Substitutions in a minibinder against DNA polymerase III subunit psi

The target is DNA polymerase III subunit psi from Pasteurellaceae.

Target sequence: MNRRDLLLEEMGITQWQLTKPQVLKGEAQICLDNRIKLVIVCQERHHTTQLFQDILLTLNIQKEQYQWFDFAQAKRLVFQHQPIFWLIGDAEQAVAFAHQNANLPIWQNESWHQLAFVATKRQFWQQIAPFANG

Starting binder: SKKYNVLAAPYKNKNGESEILLAKIPDPKLKKKVKKILKKIIKSELDEEEKKKYIKEAEKLGVEIIEMGLSKIYTKEEFINIMKQYGFKKVKNQ

A model of the two together, with the target as the first chain:
Amino acid sequence: MNRRDLLLEEMGITQWQLTKPQVLKGEAQICLDNRIKLVIVCQERHHTTQLFQDILLTLNIQKEQYQWFDFAQAKRLVFQHQPIFWLIGDAEQAVAFAHQNANLPIWQNESWHQLAFVATKRQFWQQIAPFANG
Amino acid sequence: SKKYNVLAAPYKNKNGESEILLAKIPDPKLKKKVKKILKKIIKSELDEEEKKKYIKEAEKLGVEIIEMGLSKIYTKEEFINIMKQYGFKKVKNQ
């Protein structure tokens, strides 16, 4: 357990004002943190698995430099930098996303479960190898 | 221009990911009561049924609770910066 994660409760409740009501309507844009180098788009979360941790280590990506989203959230992302997008599942939405963002590095897999198979895992490691060490 | 007064707090969702809870305050007199409800929601971050209970409690007071964004929040500075990135302005104590 990370000590910093426990500090969220200690940040307290603060008061703010907003003049742009779009954020308050529930389908608001999601501003992607500029520190994010890797965006994972998947309906499930697998961030605690050993495989995902090994991928982060290989890519030298710290915990503040990646973020998981589902596909509905990914459609609402707004960003000004060029992170890597890793799309897992939902082939129709993944193809549409890749088409709209052809200038970005995009990795695709049909499901997280398929990465358990040796051939799929080997192909994935070959796909990400150019991004290891920069 | 119309201004919306909100209370905001970071919390962890069911997946251990940082999100921000917003509460629109229709009446300044409700501020203490709403803060109490938000504290309960934050402490129950892994129990979705209990979270729904407290959200309904706030709605009975006319307070809308909004779950905003997935963000990497580890410090108060990060939380403040993310709130500003969304266009919020912090209310200073008077």

All structures here are computed, so every binding effect is a prediction, not a measurement.

1. Q: Is K35L+K76S+Y86L a predicted binding upgrade over the starting design?

A: No, it's a large downgrade. Binder Y86 originally rests against target V23 and C31 and hydrogen-bonds to the C31 backbone, which a leucine side chain cannot do. That loss may matter, but the candidate cannot be placed reliably. The starting design remains the parent, the best so far, which only an improvement replaces.

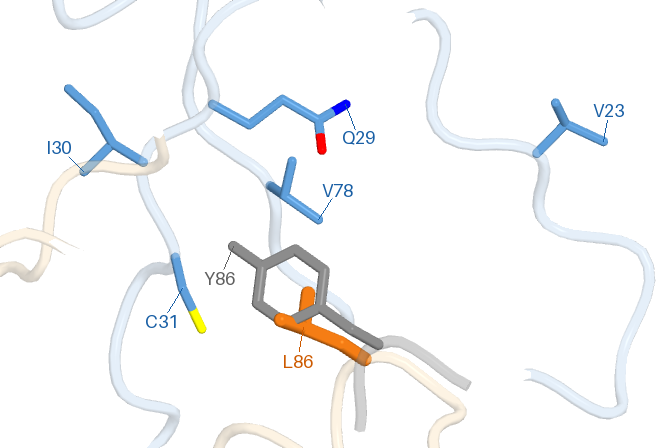
Y86L near target V23, C31 and V78, with the old side chain gray, the new one orange and target residues blue. Dashes in these pictures mark polar contacts in a single prediction; some don't hold up in repeat predictions, and the text doesn't count them.

2. Q: Weaker or stronger in prediction: the binder with A8I+E17I+I42L?

A: Much weaker, with no dependable pose. In the parent, binder A8 pairs backbones with target T14, and binder E17 forms a salt bridge with target R45. Isoleucine may crowd the first site and lacks the charge for the second.

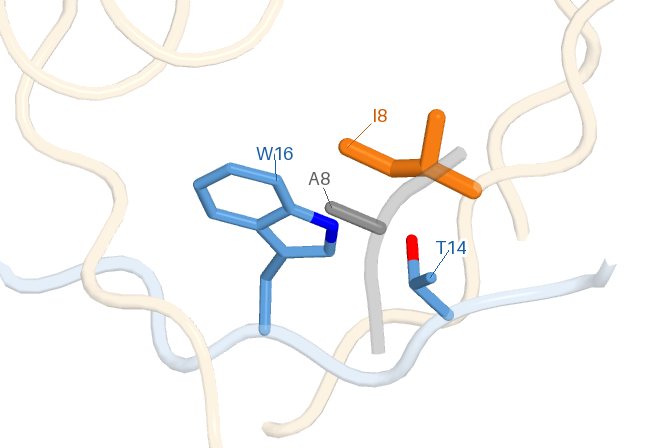
A8I beside target T14 and W16.

3. Q: Would K2I+K31T+I80V+K89H tighten or loosen the modelled grip on the target?

A: Loosen it. Binder T31 loses the longer lysine's hydrogen bond to target Q15, a possible cause. Binder V80 still meets target W16, and H89 keeps its backbone bond to target Q17.

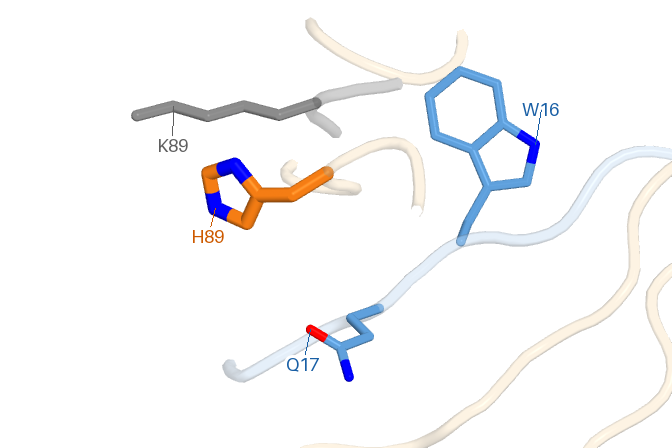
K89H beside target W16 and Q17.

4. Q: What is the expected binding outcome of L70S+T75W+F88S+K89Q?

A: Probably diminished binding. The parent's L70 lies against target Q67 and F69, and its F88 against target W16 and L18. In a shifted pose, the serines make backbone hydrogen bonds instead, which may not repay the lost hydrophobic contact.

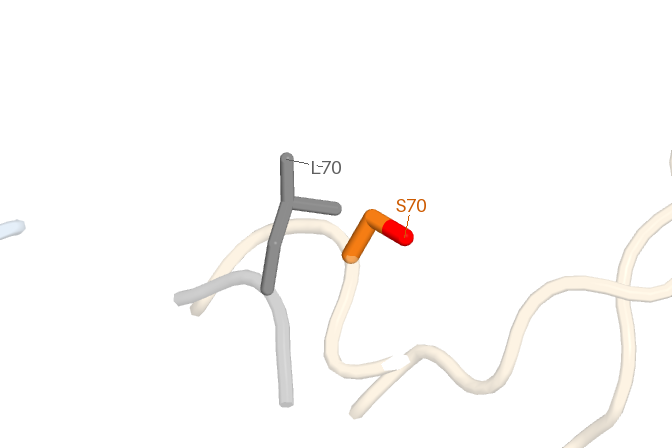
L70S, with the old binder overlaid on the new pose and no target residue near enough to draw.

5. Q: Say whether A9T+Y11W+N15Q+K24W raises predicted binding.

A: It doesn't; it lowers it. The parent's A9 touches target I13, and its K24 touches target L24. Larger side chains may fit poorly there, but the new pose is too uncertain to tell.

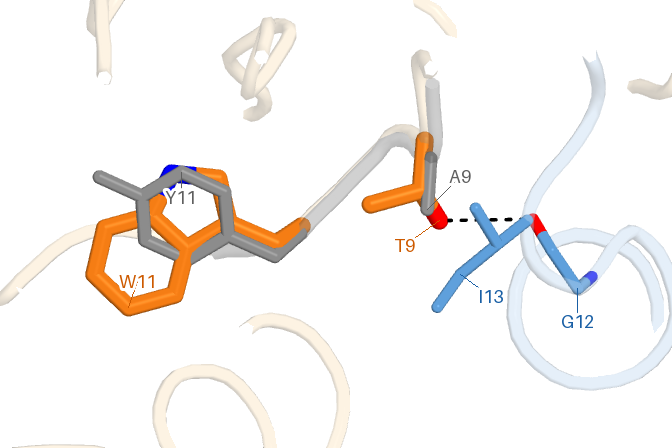
A9T+Y11W near target G12 and I13.

6. Q: Is V6L+K89L a predicted binding upgrade over the parent?

A: No, it's a large downgrade, and no reliable complex emerges. Binder V6 and K89 pair backbones with target W16 and Q17, respectively, and V6 also leans on that tryptophan. Leucine can make the same backbone bonds, so the contacts leave the drop unexplained.

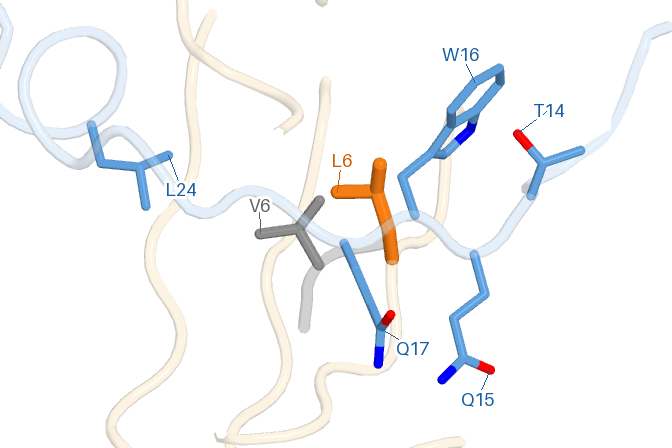
V6L overlaid on the parent's pose, near target Q15, W16 and L24.

7. Q: Weaker or stronger in prediction: the binder with K2E+Y4E+M83A?

A: Weaker. The pose moves, and binder E4 keeps the backbone bond to target L18 but gives up tyrosine's contacts with target P21 and L24. A charged side chain plausibly suits that nonpolar patch less well. Binder A83 still touches target W16.

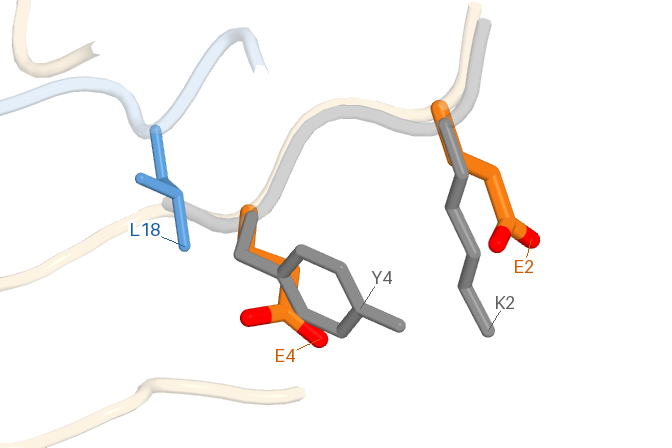
Y4E+K2E near target L18, with the old binder overlaid on the new pose.

8. Q: Would V6R+I42V+K72Y tighten or loosen the modelled grip?

A: Loosen it. Binder K72 hydrogen-bonds to the backbones of target K63 and Y66, whereas Y72 bonds to target R4. Binder R6 keeps its backbone bond to target W16 but loses valine's packing there. Either loss could contribute.

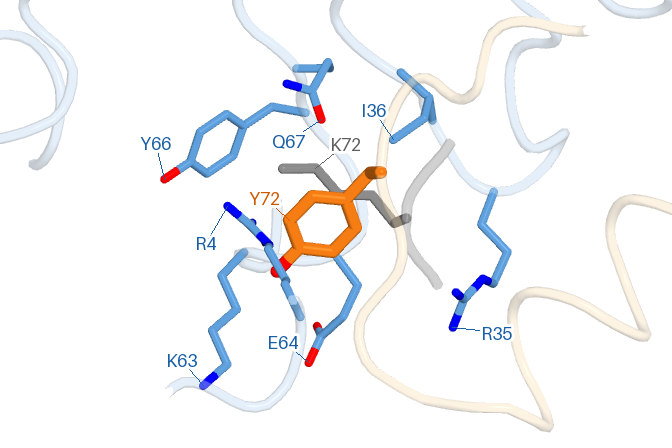
K72Y among target R4, K63, Y66 and Q67.

9. Q: What is the expected binding outcome of K51Y+F79N?

A: Probably improved binding, and this candidate becomes the parent. Neither new residue touches the target steadily, and binder F79's contact with target M11 disappears. The binder settles differently, however: its G69 pairs backbones with target Q29 and C31, and its M68 meets target C31. The benefit may therefore be indirect.

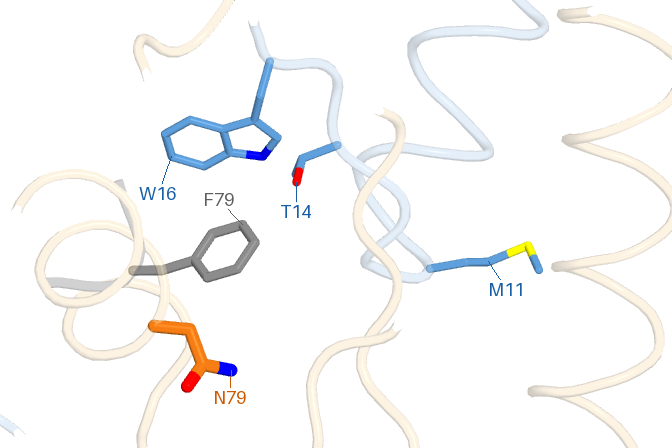
F79N with target M11, T14 and W16.

10. Q: Say whether V6L+L7F+I66Y raises predicted binding.

A: It does, and all three are carried forward. Binder F7 reaches target I13 as well as Q15, perhaps through its broader hydrophobic face. Binder L6 and Y66 preserve contacts with target W16 and L24, respectively. V6L also appears in candidate 6, so the accompanying substitutions evidently matter.

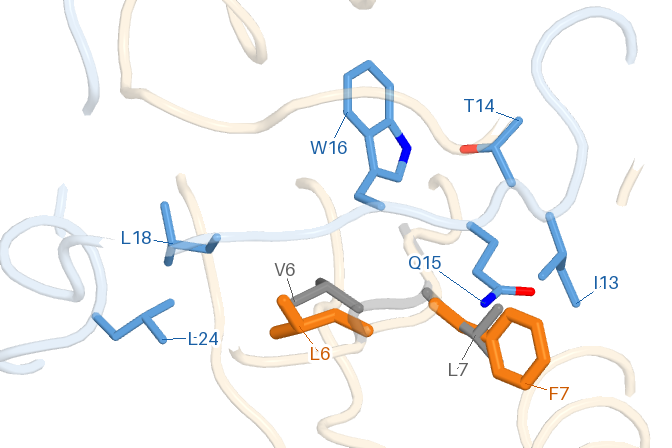
V6L+L7F near target I13, Q15 and W16.

11. Q: Is E67R+L70P+K84R a predicted binding upgrade over the parent?

A: No, it's a downgrade. Binder R67 gains a backbone bond to target Q29, and P70 meets target I30, but binder G69 loses its bond to target C31. Proline's rigidity may disturb that pairing. Binder K72 also approaches the like charge of target R45.

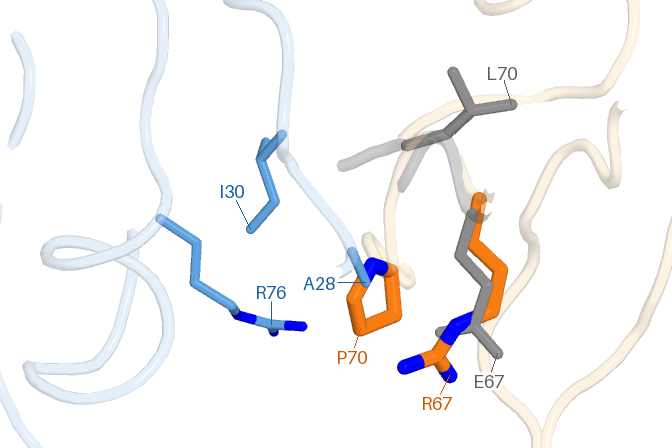
L70P+E67R near target A28, I30 and R76, with the old binder overlaid on the new pose.

12. Q: Weaker or stronger in prediction: the binder with L6Y+F7S+A8I+M83W?

A: Much weaker, without a trustworthy pose. Serine removes the binder ring that covers target I13 and Q15, while bulkier neighbours may disrupt strand pairing with target T14 and W16.

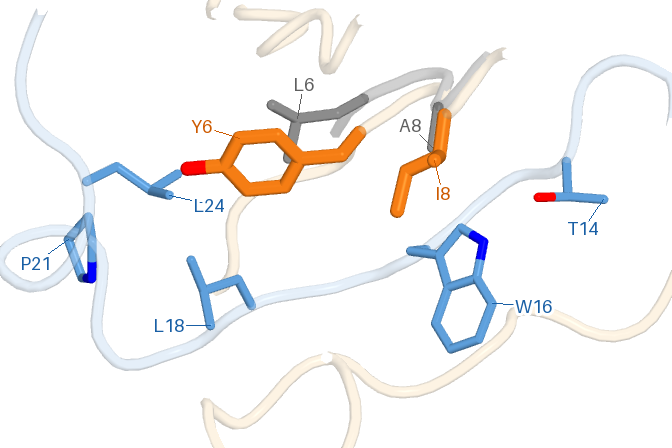
L6Y+A8I near target T14, W16 and L18.

13. Q: Would Y4M+L70K tighten or loosen the modelled grip?

A: Loosen it greatly, leaving the placement uncertain. Binder Y4 sits against target P21 and L24, whereas binder L70 only grazes target I30 and C31. This suggests the lost ring matters, though neither substitution is tested alone.

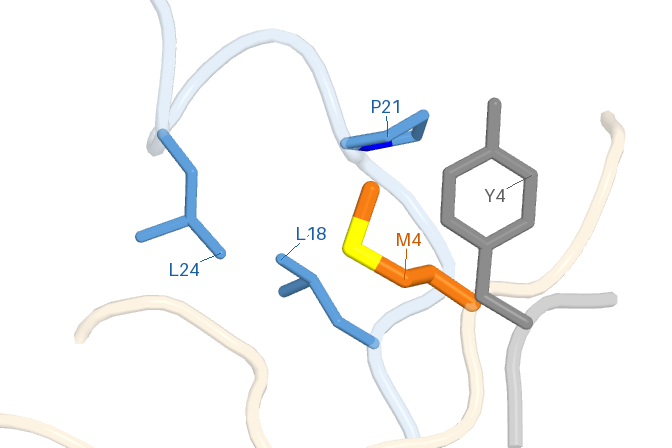
Y4M beside target L18, P21 and L24.

14. Q: What is the expected binding outcome of G69Y+Y86M?

A: Probably greatly diminished binding. Binder Y69 loses glycine's backbone bonds to target Q29 and C31. Binder Y86 nestles among target V23, C31, L32 and Q80 and bonds to the backbones of target L32 and V78. Methionine, lacking both ring and hydroxyl, only brushes the surface.

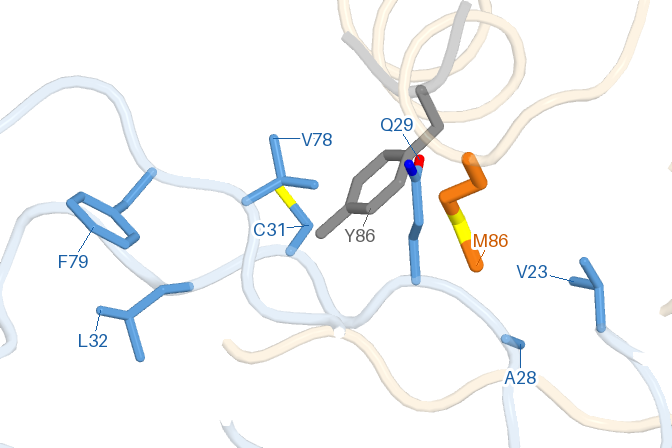
Y86M among target V23, C31, L32 and V78.

15. Q: Say whether N5D+F7L+E17N+N79F raises predicted binding.

A: It doesn't; it lowers it sharply. Binder D5 and L7 keep the parent's contacts, but N17 loses a salt bridge to target R76, and the restored F79 only skims target T14 and W16. Undoing F79N may contribute, but these contacts do not clearly explain so large a drop.

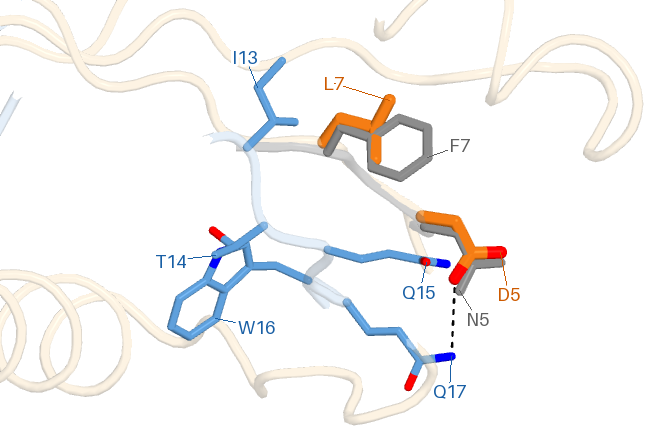
F7L+N5D beside target I13, Q15 and Q17.

16. Q: Is L6K+A8L+E17L+G69K a predicted binding upgrade over the parent?

A: No, it's a large downgrade. The binder's first strand appears to slip: positions 4, 6 and 8 lose their backbone bonds, and F7 takes over pairing with target W16. Binder K69 holds target C31 but not Q29, and the salt bridge to target R76 goes.

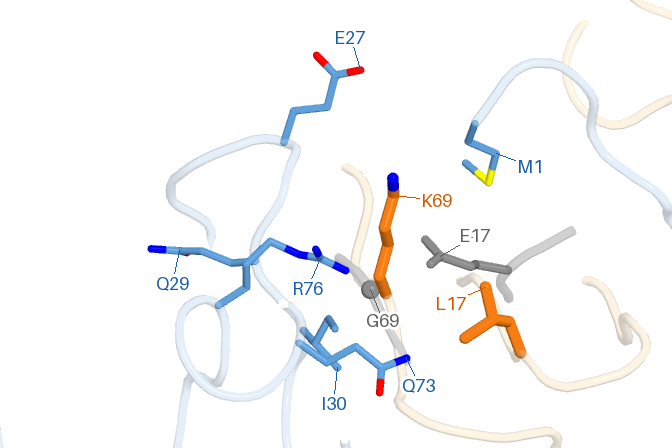
G69K+E17L near target Q29, I30, Q73 and R76.

17. Q: Weaker or stronger in prediction: the binder with P10L+E67K+Y86S+F88T?

A: Much weaker, and its position on the target is unresolved. Small polar residues replace binder Y86, with its hydrogen bonds, and F88, which covers target W16, L18 and V23. Losing both rings plausibly strips away important packing.

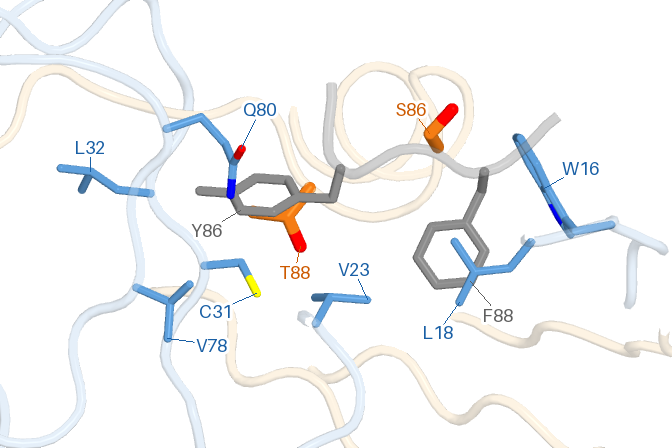
Y86S+F88T overlaid on the parent's pose, near target W16, L18, V23 and C31.

18. Q: Would Y4Q+L6Q+G69L+I73Y tighten or loosen the modelled grip?

A: Loosen it greatly, with no credible pose. Glutamine at binder position 4 probably suits target P21 and L24 poorly, and leucine at 69 may obstruct the close backbone approach to target Q29 and C31.

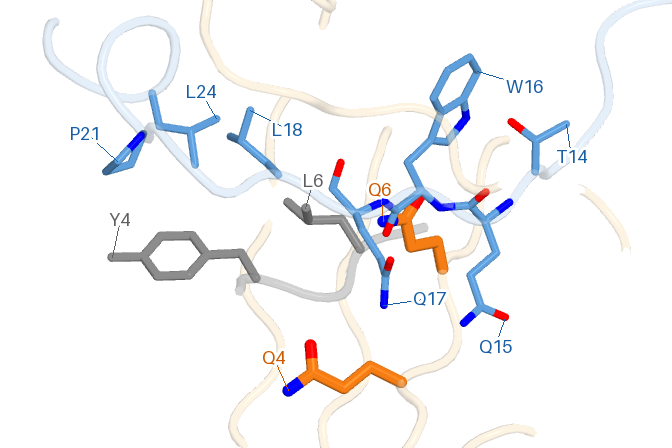
L6Q+Y4Q overlaid on the parent's pose, near target W16, L18, P21 and L24.

19. Q: What is the expected binding outcome of F7Y+L38M+E67K+K89L?

A: Probably improved binding, and all four are kept. Binder M38 settles against target I13, which leucine only grazes, while binder Y7 and L89 preserve existing contacts and K67 makes no steady one. Binder L6 gains target L18, and L70 and S71 gain backbone bonds to target Q67. Together these may outweigh the lost salt bridge to target R76.

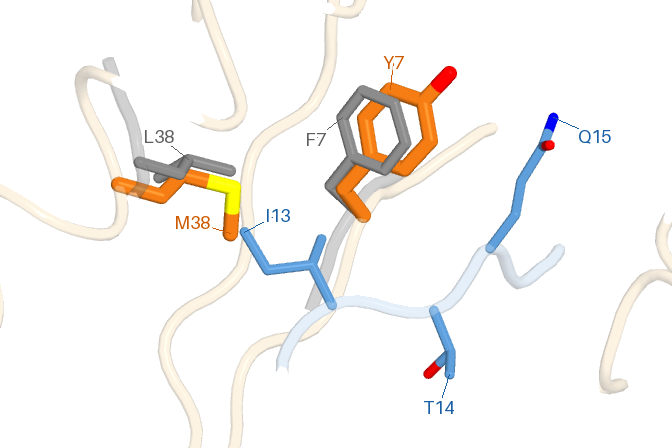
F7Y+L38M beside target I13, T14 and Q15.

Candidate 19 is the best overall, with far better predicted binding than the start. It carries V6L+L7Y+L38M+K51Y+I66Y+E67K+F79N+K89L.

Final binder: SKKYNLYAAPYKNKNGESEILLAKIPDPKLKKKVKKIMKKIIKSELDEEEYKKYIKEAEKLGVEIYKMGLSKIYTKEENINIMKQYGFLKVKNQ

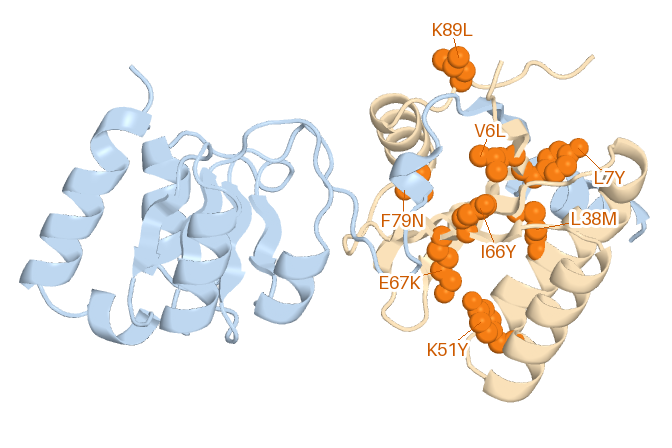
The whole final complex, with the target pale blue, the binder pale orange and side chains that differ from the start as orange spheres.

The predictions favor a binder that pairs backbones with the target's T14 to L18 strand, through binder positions 4, 6 and 8 and again through 89 and 91. They favor tyrosine at binder position 4 for target P21 and L24, a medium hydrophobic residue at 6, an aromatic ring at 7 for target I13 and Q15, and alanine at 8. Binder M38 adds contact with target I13, while binder I80, M83 and F88 give target W16 hydrophobic partners.

Elsewhere, the favored binder keeps G69 for pairing with target Q29 and C31, K72 for the backbones of target K63 and Y66, and Y86 for packing and hydrogen bonds around target L32 and V78. It also carries asparagine at 79, although that residue makes no steady contact.

The predictions disfavor candidates with bulk at binder positions 8 or 69, charge at 4 or 6, or no ring at 4, 86 or 88. These preferences are inferred from grouped substitutions, and context matters: V6L and K89L fare badly together in the starting binder, yet both belong to the final one.